Engineer: A tyrosine flanked by acidic and hydrophobic side chains marks this site on the target, a tetratricopeptide repeat protein from Prevotellaceae.

The target sequence is: MKLFRNLFRKKERKEPEVTVAEHERPIFEGQEAATEESAQTAESSDSLLDTFNRLQQQADKSPEDTDLLLRMAEIAYQLKDYVAMQDACEKAIVVDNRLLRAYHLYAQACSAQHDTINAIAMSTKAIMLLEEQDTAYPSAAELYRLRGQQLMLVGDKAGAETDMKKMLQLDSSAARQVSGDFEAEGRD

The starting minibinder, 67 residues long, is: LLEFVKERRELVRRFGGTPAQQRRLIFMLALMIDKDEYPDVVEAIEEMLDDGDSPDDILDEVEEMLA

Predicted structure:
Amino acid sequence: MKLFRNLFRKKERKEPEVTVAEHERPIFEGQEAATEESAQTAESSDSLLDTFNRLQQQADKSPEDTDLLLRMAEIAYQLKDYVAMQDACEKAIVVDNRLLRAYHLYAQACSAQHDTINAIAMSTKAIMLLEEQDTAYPSAAELYRLRGQQLMLVGDKAGAETDMKKMLQLDSSAARQVSGDFEAEGRD
Amino acid sequence: LLEFVKERRELVRRFGGTPAQQRRLIFMLALMIDKDEYPDVVEAIEEMLDDGDSPDDILDEVEEMLA
């Protein structure tokens, strides 16, 4: 399993040359970007980046702690580091390939990078796990919304409509649950 | 599993994506497969990716192995 990770990690890193199609990512503005990035991202460096680095150190000691890996992915999302987000999700999937949240977060990262076919594939896996596991998933409506939006981008209107109906059904159930007897009726 | 393979073939065939995105699709397919149940399938995917085989060829092979 770990040897497999090395091979695929190299392939994944090769893909970045497409994203670095020249925007001189880190090196070009290295002098200026490094200086400004350090000062400019003080709030990110003080909390989000420090948190990510601390979690990375903990993950190095406990590489099979999927909760830790998912927290890293969530922080990477806030940092807009979608490569790091995907890396953390991939490591979590290597440990537990039935981890619904990992596939959901991976699909979000793909969507943010305009990788629509992977966003659809990974959100589909997450949805299958959701329907199979019979356990409440707080972000279930968001998951169907994500896939529905991706399906719309590729012109699969029927699939998108199905997902949007599922999303509305789940949101309606959550709203009813919160409303209980004290629902504010008549918002029409 | 076979349903997932067919779905991915359809995604590649209909919507394309960049070569990098298609390879990522295949890479993630291998991660989601239970290696204990399908060790030969996972190994085939890894080998074909390393050899530079096309996503369509890899999906064809996997589909045959699962048939």

Analyst: Every structure and outcome here is computed rather than measured, so real binding may differ.

Engineer: Take binder phenylalanine 15 to alanine in helix 1, with glutamine 21 to lysine and leucine 31 to methionine in helix 2. On the target, the phenylalanine touches Val154, the glutamine Asp115, Ile117 and Asn118, and the leucine Glu90. What does this do to the complex?

Analyst: It is predicted to weaken it greatly. No reliable binding arrangement emerges, so I can't single out a cause. The starting sequence remains the working design.

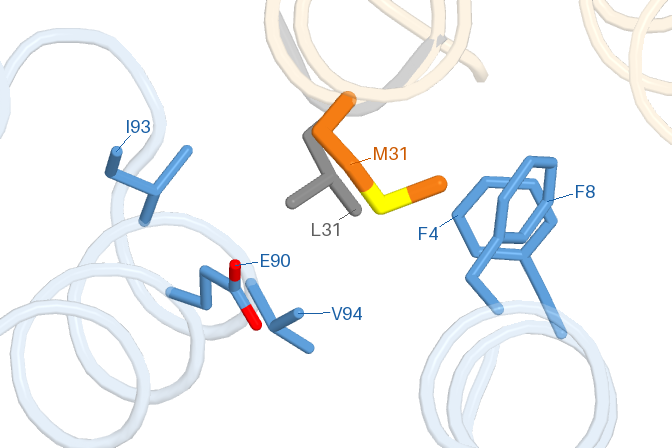
Leucine 31 to methionine on the earlier pose, with the old side chain gray, the new one orange, and target residues including Glu90, Ile93 and Val94 blue. Here and below, any dashes link polar atoms that lie close in one sampled model; a bond that most other predictions lack is treated as absent in the text.

Engineer: Try phenylalanine 15 to tyrosine, with leucine 25 to alanine and phenylalanine 27 to alanine in helix 2. Position 15 meets target Val154, 25 meets target Ile117 and Asn118, and 27 meets target Phe8 and Glu90. Say whether binding rises.

Analyst: It doesn't; predicted binding falls. The pose shifts, and the tyrosine adds a hydrogen bond to the backbone of target Val154. Binder Ala25 keeps only a backbone bond to target Asn118, and binder Ala27 loses steady contact, so lost packing may outweigh the gain.

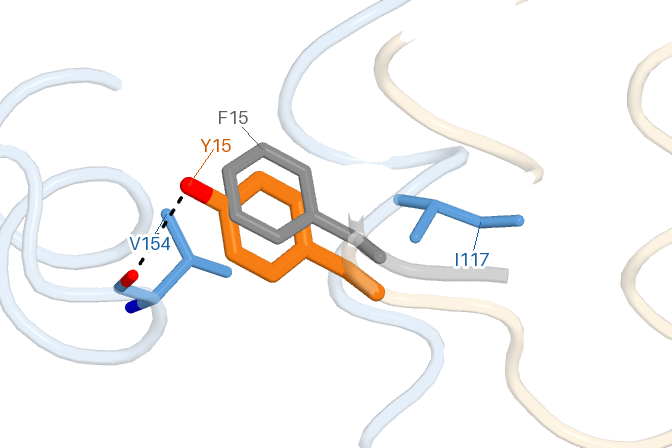
Phenylalanine 15 to tyrosine, with target Ile117 and Val154.

Engineer: What would you expect from arginine 23 to methionine, arginine 24 to tyrosine and phenylalanine 27 to leucine, all in helix 2? The first lies against target Lys11, a like charge. The second forms salt bridges with target Glu12 and Asp115 and a hydrogen bond to Tyr106. The third touches target Phe8 and Glu90.

Analyst: Expect much weaker binding, with no dependable pose. Losing the salt bridges plausibly costs more than relieving the repulsion gains.

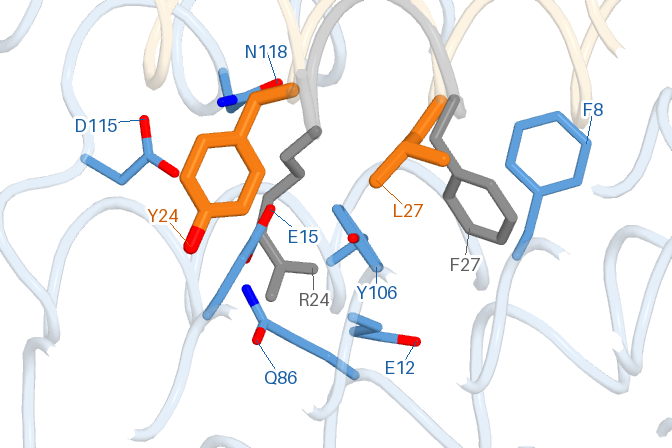
Arginine 24 to tyrosine and phenylalanine 27 to leucine on the earlier pose, with target Phe8, Glu12, Tyr106 and Asp115.

Engineer: Consider phenylalanine 4 to glutamate in helix 1, phenylalanine 15 to tyrosine and leucine 31 to valine. The first rests against target Lys125 and Met128, the others against target Val154 and Glu90 respectively. What happens to the complex?

Analyst: It strengthens in the prediction, making this the working design. On the target, the glutamate forms a salt bridge with Lys125, the tyrosine keeps Val154 and hydrogen-bonds to Asp156, and the valine touches Glu90 and Ile93. Charge pairing may help, though no mutation earns sole credit. Binder Arg24 stops packing against target Tyr106, and binder Ile33 loses its backbone bond to target Asn97.

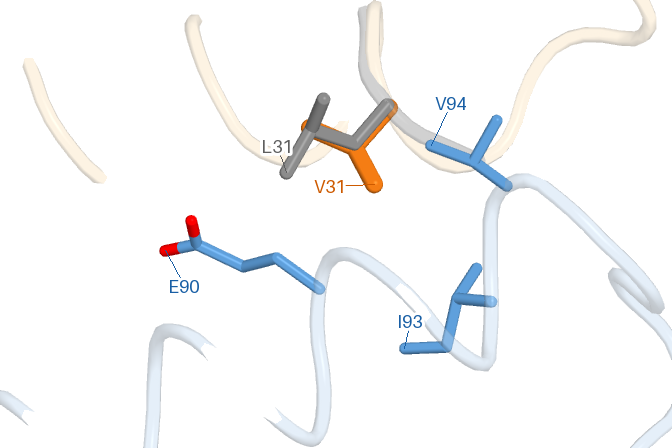
Leucine 31 to valine, with the old binder laid onto the new pose beside target Glu90, Ile93 and Val94.

Engineer: Now arginine 14 to lysine in helix 1, and glutamine 21 to serine. The arginine pairs with target Asp156, while the glutamine bonds to the backbone of target His114 and touches Asp115. Does binding rise?

Analyst: It doesn't; modelled binding is about flat, so neither is kept. The lysine has no lasting partner, but the serine hydrogen-bonds to target Asp115, touches Ile117 and retains a backbone bond to Asn118. Gains and losses may cancel.

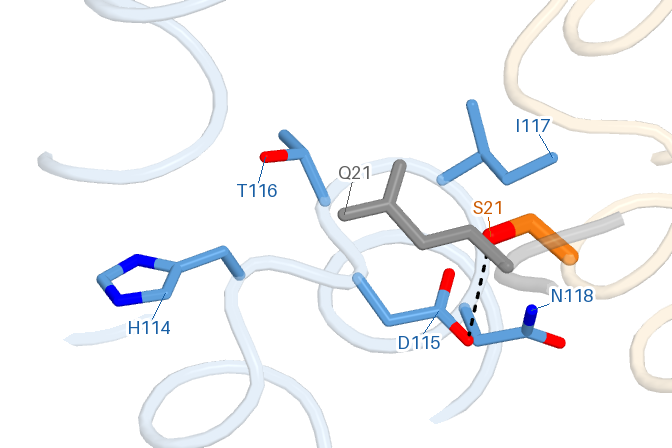
Glutamine 21 to serine, with target His114, Asp115, Ile117 and Asn118.

Engineer: What would you expect from glutamate 47 to isoleucine and aspartate 50 to lysine? Both are in helix 3, and neither currently holds on to the target.

Analyst: Expect far weaker binding. The binder sits differently, yet neither new residue makes steady contact, so the contacts don't explain the drop.

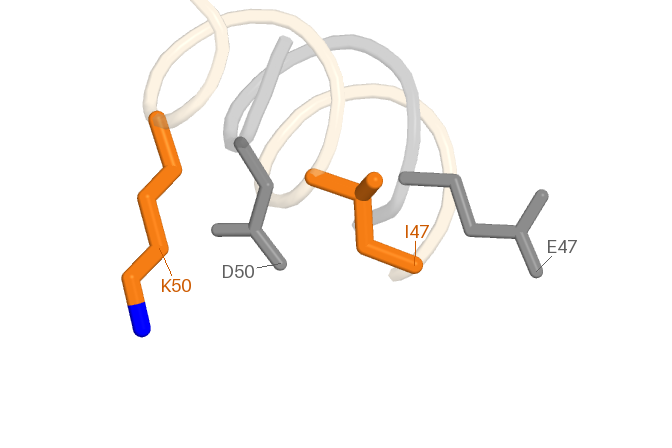
Glutamate 47 to isoleucine and aspartate 50 to lysine, with the old binder laid onto the new pose.

Engineer: Take leucine 11 to methionine in helix 1, arginine 24 to lysine and leucine 25 to asparagine. On the target, the first touches Ile120 and Ala121, the second bonds to Gln86, Tyr106 and Asp115, and the third meets Ile117 and Asn118. What does that do to the complex?

Analyst: It weakens it sharply in the prediction. In a different pose, the methionine meets target Ile117, the lysine touches target Gln86 and pairs with Asp87, and the asparagine only grazes target Asn118. Lysine keeps the charge but probably cannot reproduce the spread of hydrogen bonds from arginine's forked tip.

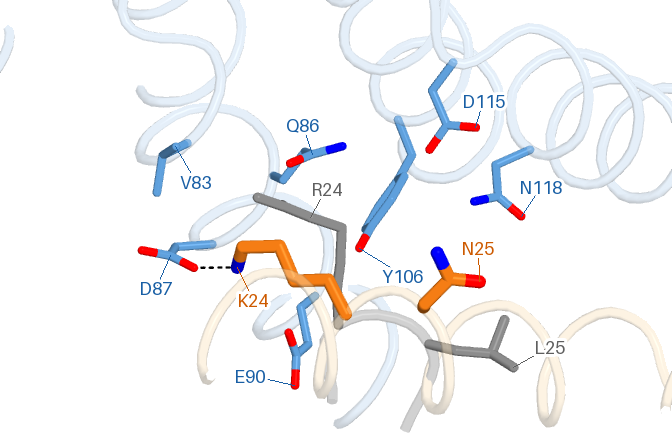
Arginine 24 to lysine and leucine 25 to asparagine, with target Gln86, Asp87, Tyr106, Asp115 and Asn118.

Engineer: Try methionine 28 to phenylalanine in helix 2 and aspartate 51 to glutamate in helix 3. The methionine nestles among target Glu90, Tyr106 and Met122; the aspartate has no regular partner. Say whether binding rises.

Analyst: It doesn't; computed binding falls steeply. The ring adds target Ile93 and Tyr103, but binder Gln21, Phe27 and Val31 lose contacts with target His114, Glu90 and Ile93 respectively. A rigid, bulky side chain may displace its neighbours.

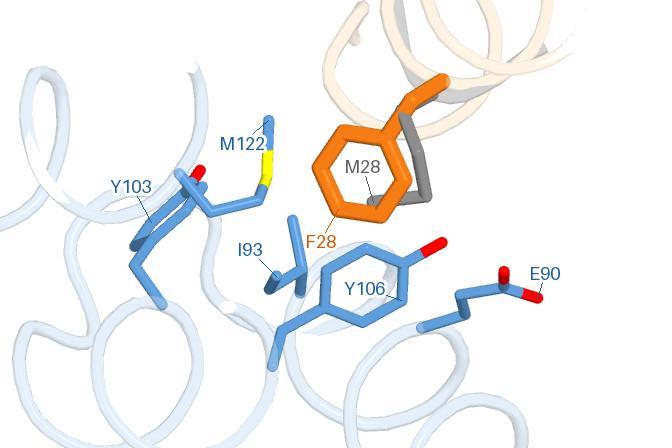
Methionine 28 to phenylalanine, with target Glu90, Ile93, Tyr103, Tyr106 and Met122.

Engineer: What would you expect from glutamate 4 to lysine, tyrosine 15 to glutamine and arginine 24 to isoleucine? On the target, the glutamate holds Lys125, the tyrosine Val154 and Asp156, and the arginine Gln86, Tyr106 and Asp115.

Analyst: Expect much weaker binding. No convincing pose appears. The lysine would face a like charge, and isoleucine's side chain cannot hydrogen-bond, so both are plausible liabilities.

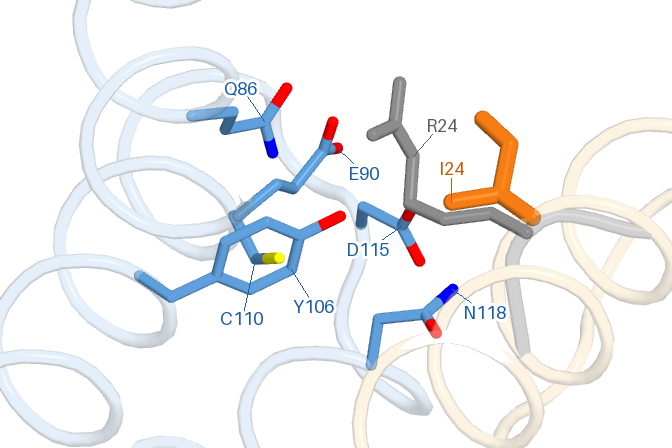
Arginine 24 to isoleucine on the earlier pose, with target Gln86, Glu90, Tyr106 and Asp115.

Engineer: And glutamate 4 to glutamine, arginine 24 to tyrosine and phenylalanine 27 to methionine? The first two have those same partners, and the phenylalanine leans on target Glu90. What happens to the complex?

Analyst: It is predicted to weaken greatly, leaving the binder's placement uncertain. Removing the salt bridges to target Lys125 and Asp115 is a likely contributor.

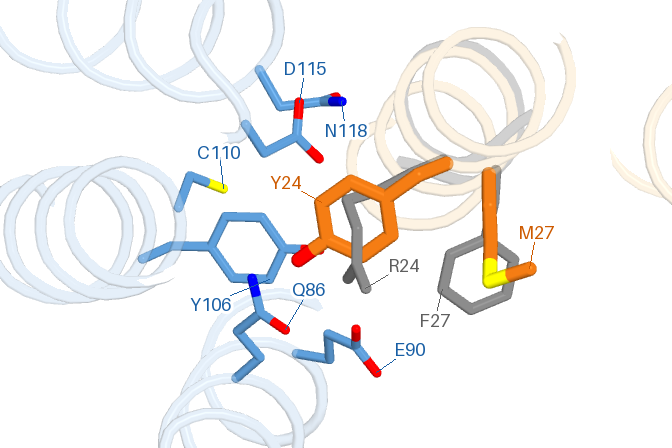
Arginine 24 to tyrosine and phenylalanine 27 to methionine on the earlier pose, with target Gln86, Glu90, Tyr106 and Asp115.

Engineer: Consider arginine 9 to lysine in helix 1 and glutamate 46 to lysine in helix 3. Neither steadily touches the target in the working design. Does binding rise?

Analyst: It does in the prediction, and both join the working design. Neither lysine makes steady contact, although binder Glu7 gains a hydrogen bond to target Thr124. The effect may be indirect; the mutated residues' contacts don't explain it.

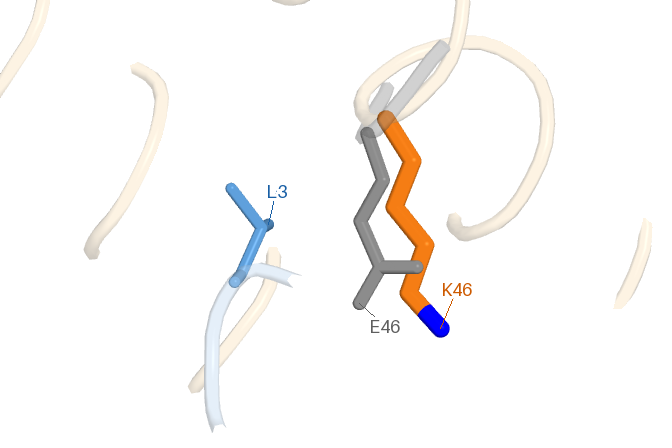
Glutamate 46 to lysine, with target Leu3.

Engineer: Now glycine 17 to aspartate in a loop, leucine 25 to valine and aspartate 50 to asparagine. The glycine grazes target Ile117, the leucine lies against target Asn118, and position 50 brushes target Met1. What would you expect?

Analyst: Expect far weaker binding. The valine touches target Ile117 and keeps the backbone bond to Asn118, while the others make no lasting contact. That explains little, though valine suits helices less well and the loop may need glycine's flexibility.

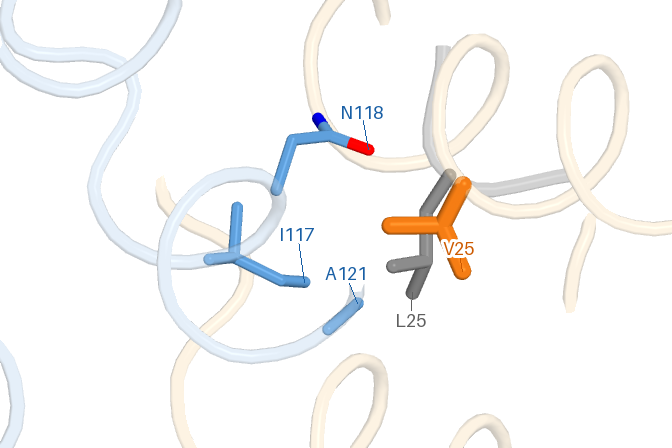
Leucine 25 to valine, with target Ile117, Asn118 and Ala121.

Engineer: What do glutamate 4 to serine and methionine 28 to proline do to the complex? The glutamate pairs with target Lys125, and the methionine contacts target Glu90, Tyr106 and Met122.

Analyst: They are predicted to weaken it severely, with no trustworthy pose. Proline probably disrupts helix 2, and serine cannot form the salt bridge.

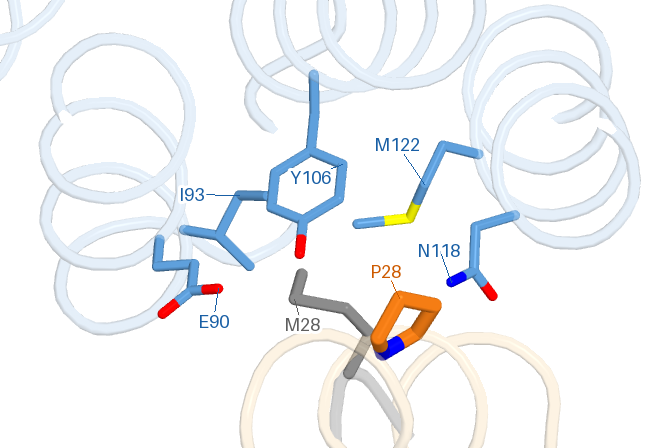
Methionine 28 to proline, with target Glu90, Tyr106 and Met122.

Engineer: Take leucine 11 to tyrosine, and alanine 30 to valine in helix 2. The leucine sits on target Ile120 and Ala121; the alanine has no stable partner. Say whether binding rises.

Analyst: It doesn't; modelled binding falls. The tyrosine meets target Ile117 and Ile120, and the new valine finds no steady partner. Binder Val31 regains target Glu90, but binder Glu7 loses target Thr124, suggesting that the larger ring nudges helix 1.

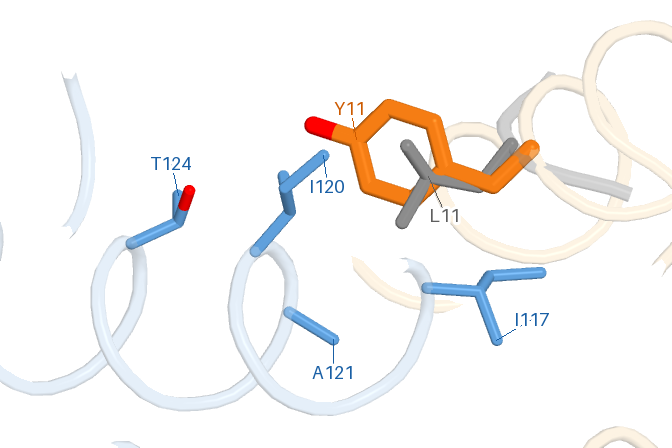
Leucine 11 to tyrosine, with target Ile117, Ile120, Ala121 and Thr124.

Engineer: What would you expect from tyrosine 15 to lysine and leucine 25 to glutamine? They rest on target Val154 and Asn118 respectively.

Analyst: Expect much weaker binding. No reliable pose supplies new contacts, but these polar, flexible replacements may pack less well.

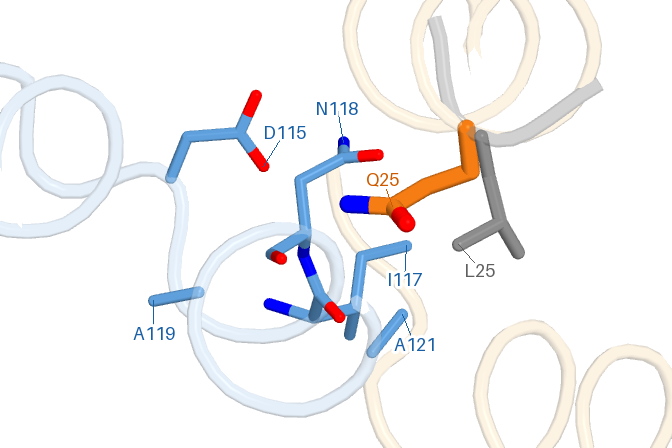
Leucine 25 to glutamine on the earlier pose, with target Ile117, Asn118 and Ala121.

Engineer: Try glutamate 4 to arginine and arginine 8 to tyrosine, both in helix 1. The glutamate pairs with target Lys125, and position 8 skims target Ala121 and Met122. What happens to the complex?

Analyst: Its predicted strength drops sharply. The new arginine lies against target Lys125 and Met128, the tyrosine touches target Ala121, and binder Glu7 loses target Thr124. Trading a salt bridge for neighbouring positive charges probably contributes.

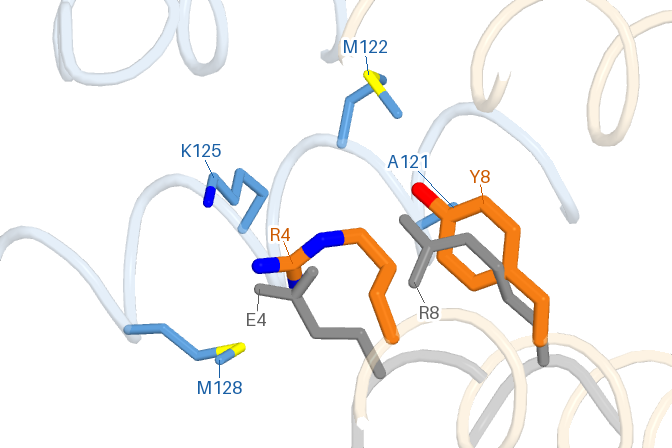
Glutamate 4 to arginine and arginine 8 to tyrosine, with target Ala121, Met122, Lys125 and Met128.

Engineer: Consider glutamate 4 to phenylalanine and methionine 28 to glycine. Again, the glutamate holds target Lys125, and the methionine target Glu90, Tyr106 and Met122. Does binding rise?

Analyst: It doesn't; computed binding is far lower. The ring touches target Thr124, Lys125 and Met128, while the glycine scarcely reaches target Met122. Binder Arg24 and Met32 lose hydrogen bonds to target Tyr106 and Asn97 respectively. The emptied space and missing salt bridge may both matter.

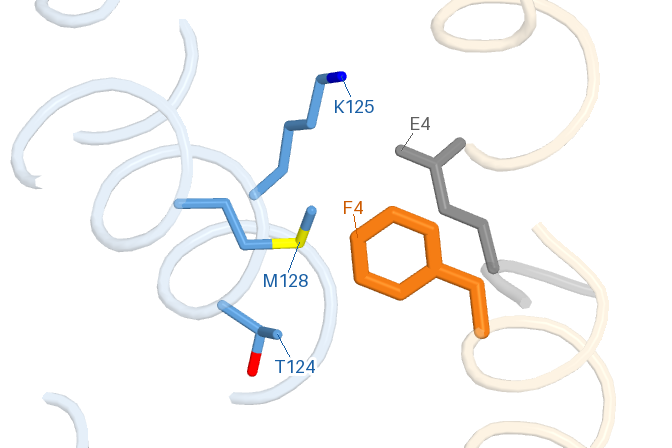
Glutamate 4 to phenylalanine, with target Thr124, Lys125 and Met128.

Engineer: Which design is best overall?

Analyst: The one carrying phenylalanine 4 to glutamate, arginine 9 to lysine, phenylalanine 15 to tyrosine, leucine 31 to valine and glutamate 46 to lysine. It is predicted to bind far better than the start, with a confidently modelled interface.

Its sequence is: LLEEVKERKELVRRYGGTPAQQRRLIFMLAVMIDKDEYPDVVEAIKEMLDDGDSPDDILDEVEEMLA

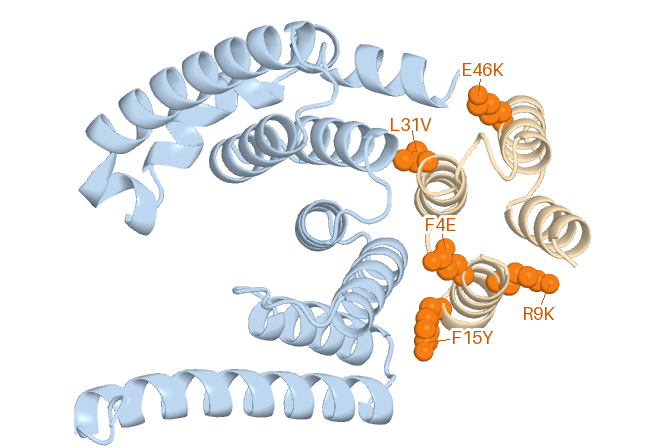
The whole final complex, target pale blue and binder pale orange, with side chains that differ from the start as orange spheres.

Engineer: So what does this target want from a binder?

Analyst: The predictions favor a helix 2 built around arginine at 24, bonding to target Gln86, Glu90, Tyr106 and Asp115, and flexible, hydrophobic methionine at 28, against target Glu90, Tyr106 and Met122. Around them, binder Gln21 and Leu25 hold target Asn118, binder Phe27 covers target Leu3, Leu7 and Glu90, and binder Val31 meets target Ile93. Binder Met32 reaches target Asn97, Tyr103, Met122 and Lys125.

On helix 1, they favor an acid at 4 facing target Lys125, glutamate at 7 for target Thr124, leucine at 11 on target Ile120 and Ala121, and an aromatic ring at 15 on target Val154. They disfavor designs with a positive charge at 4, a replacement for the arginine at 24, a smaller or polar residue at 25, or phenylalanine, proline or glycine at 28. Because the mutations come in groups, each single-position preference is an inference.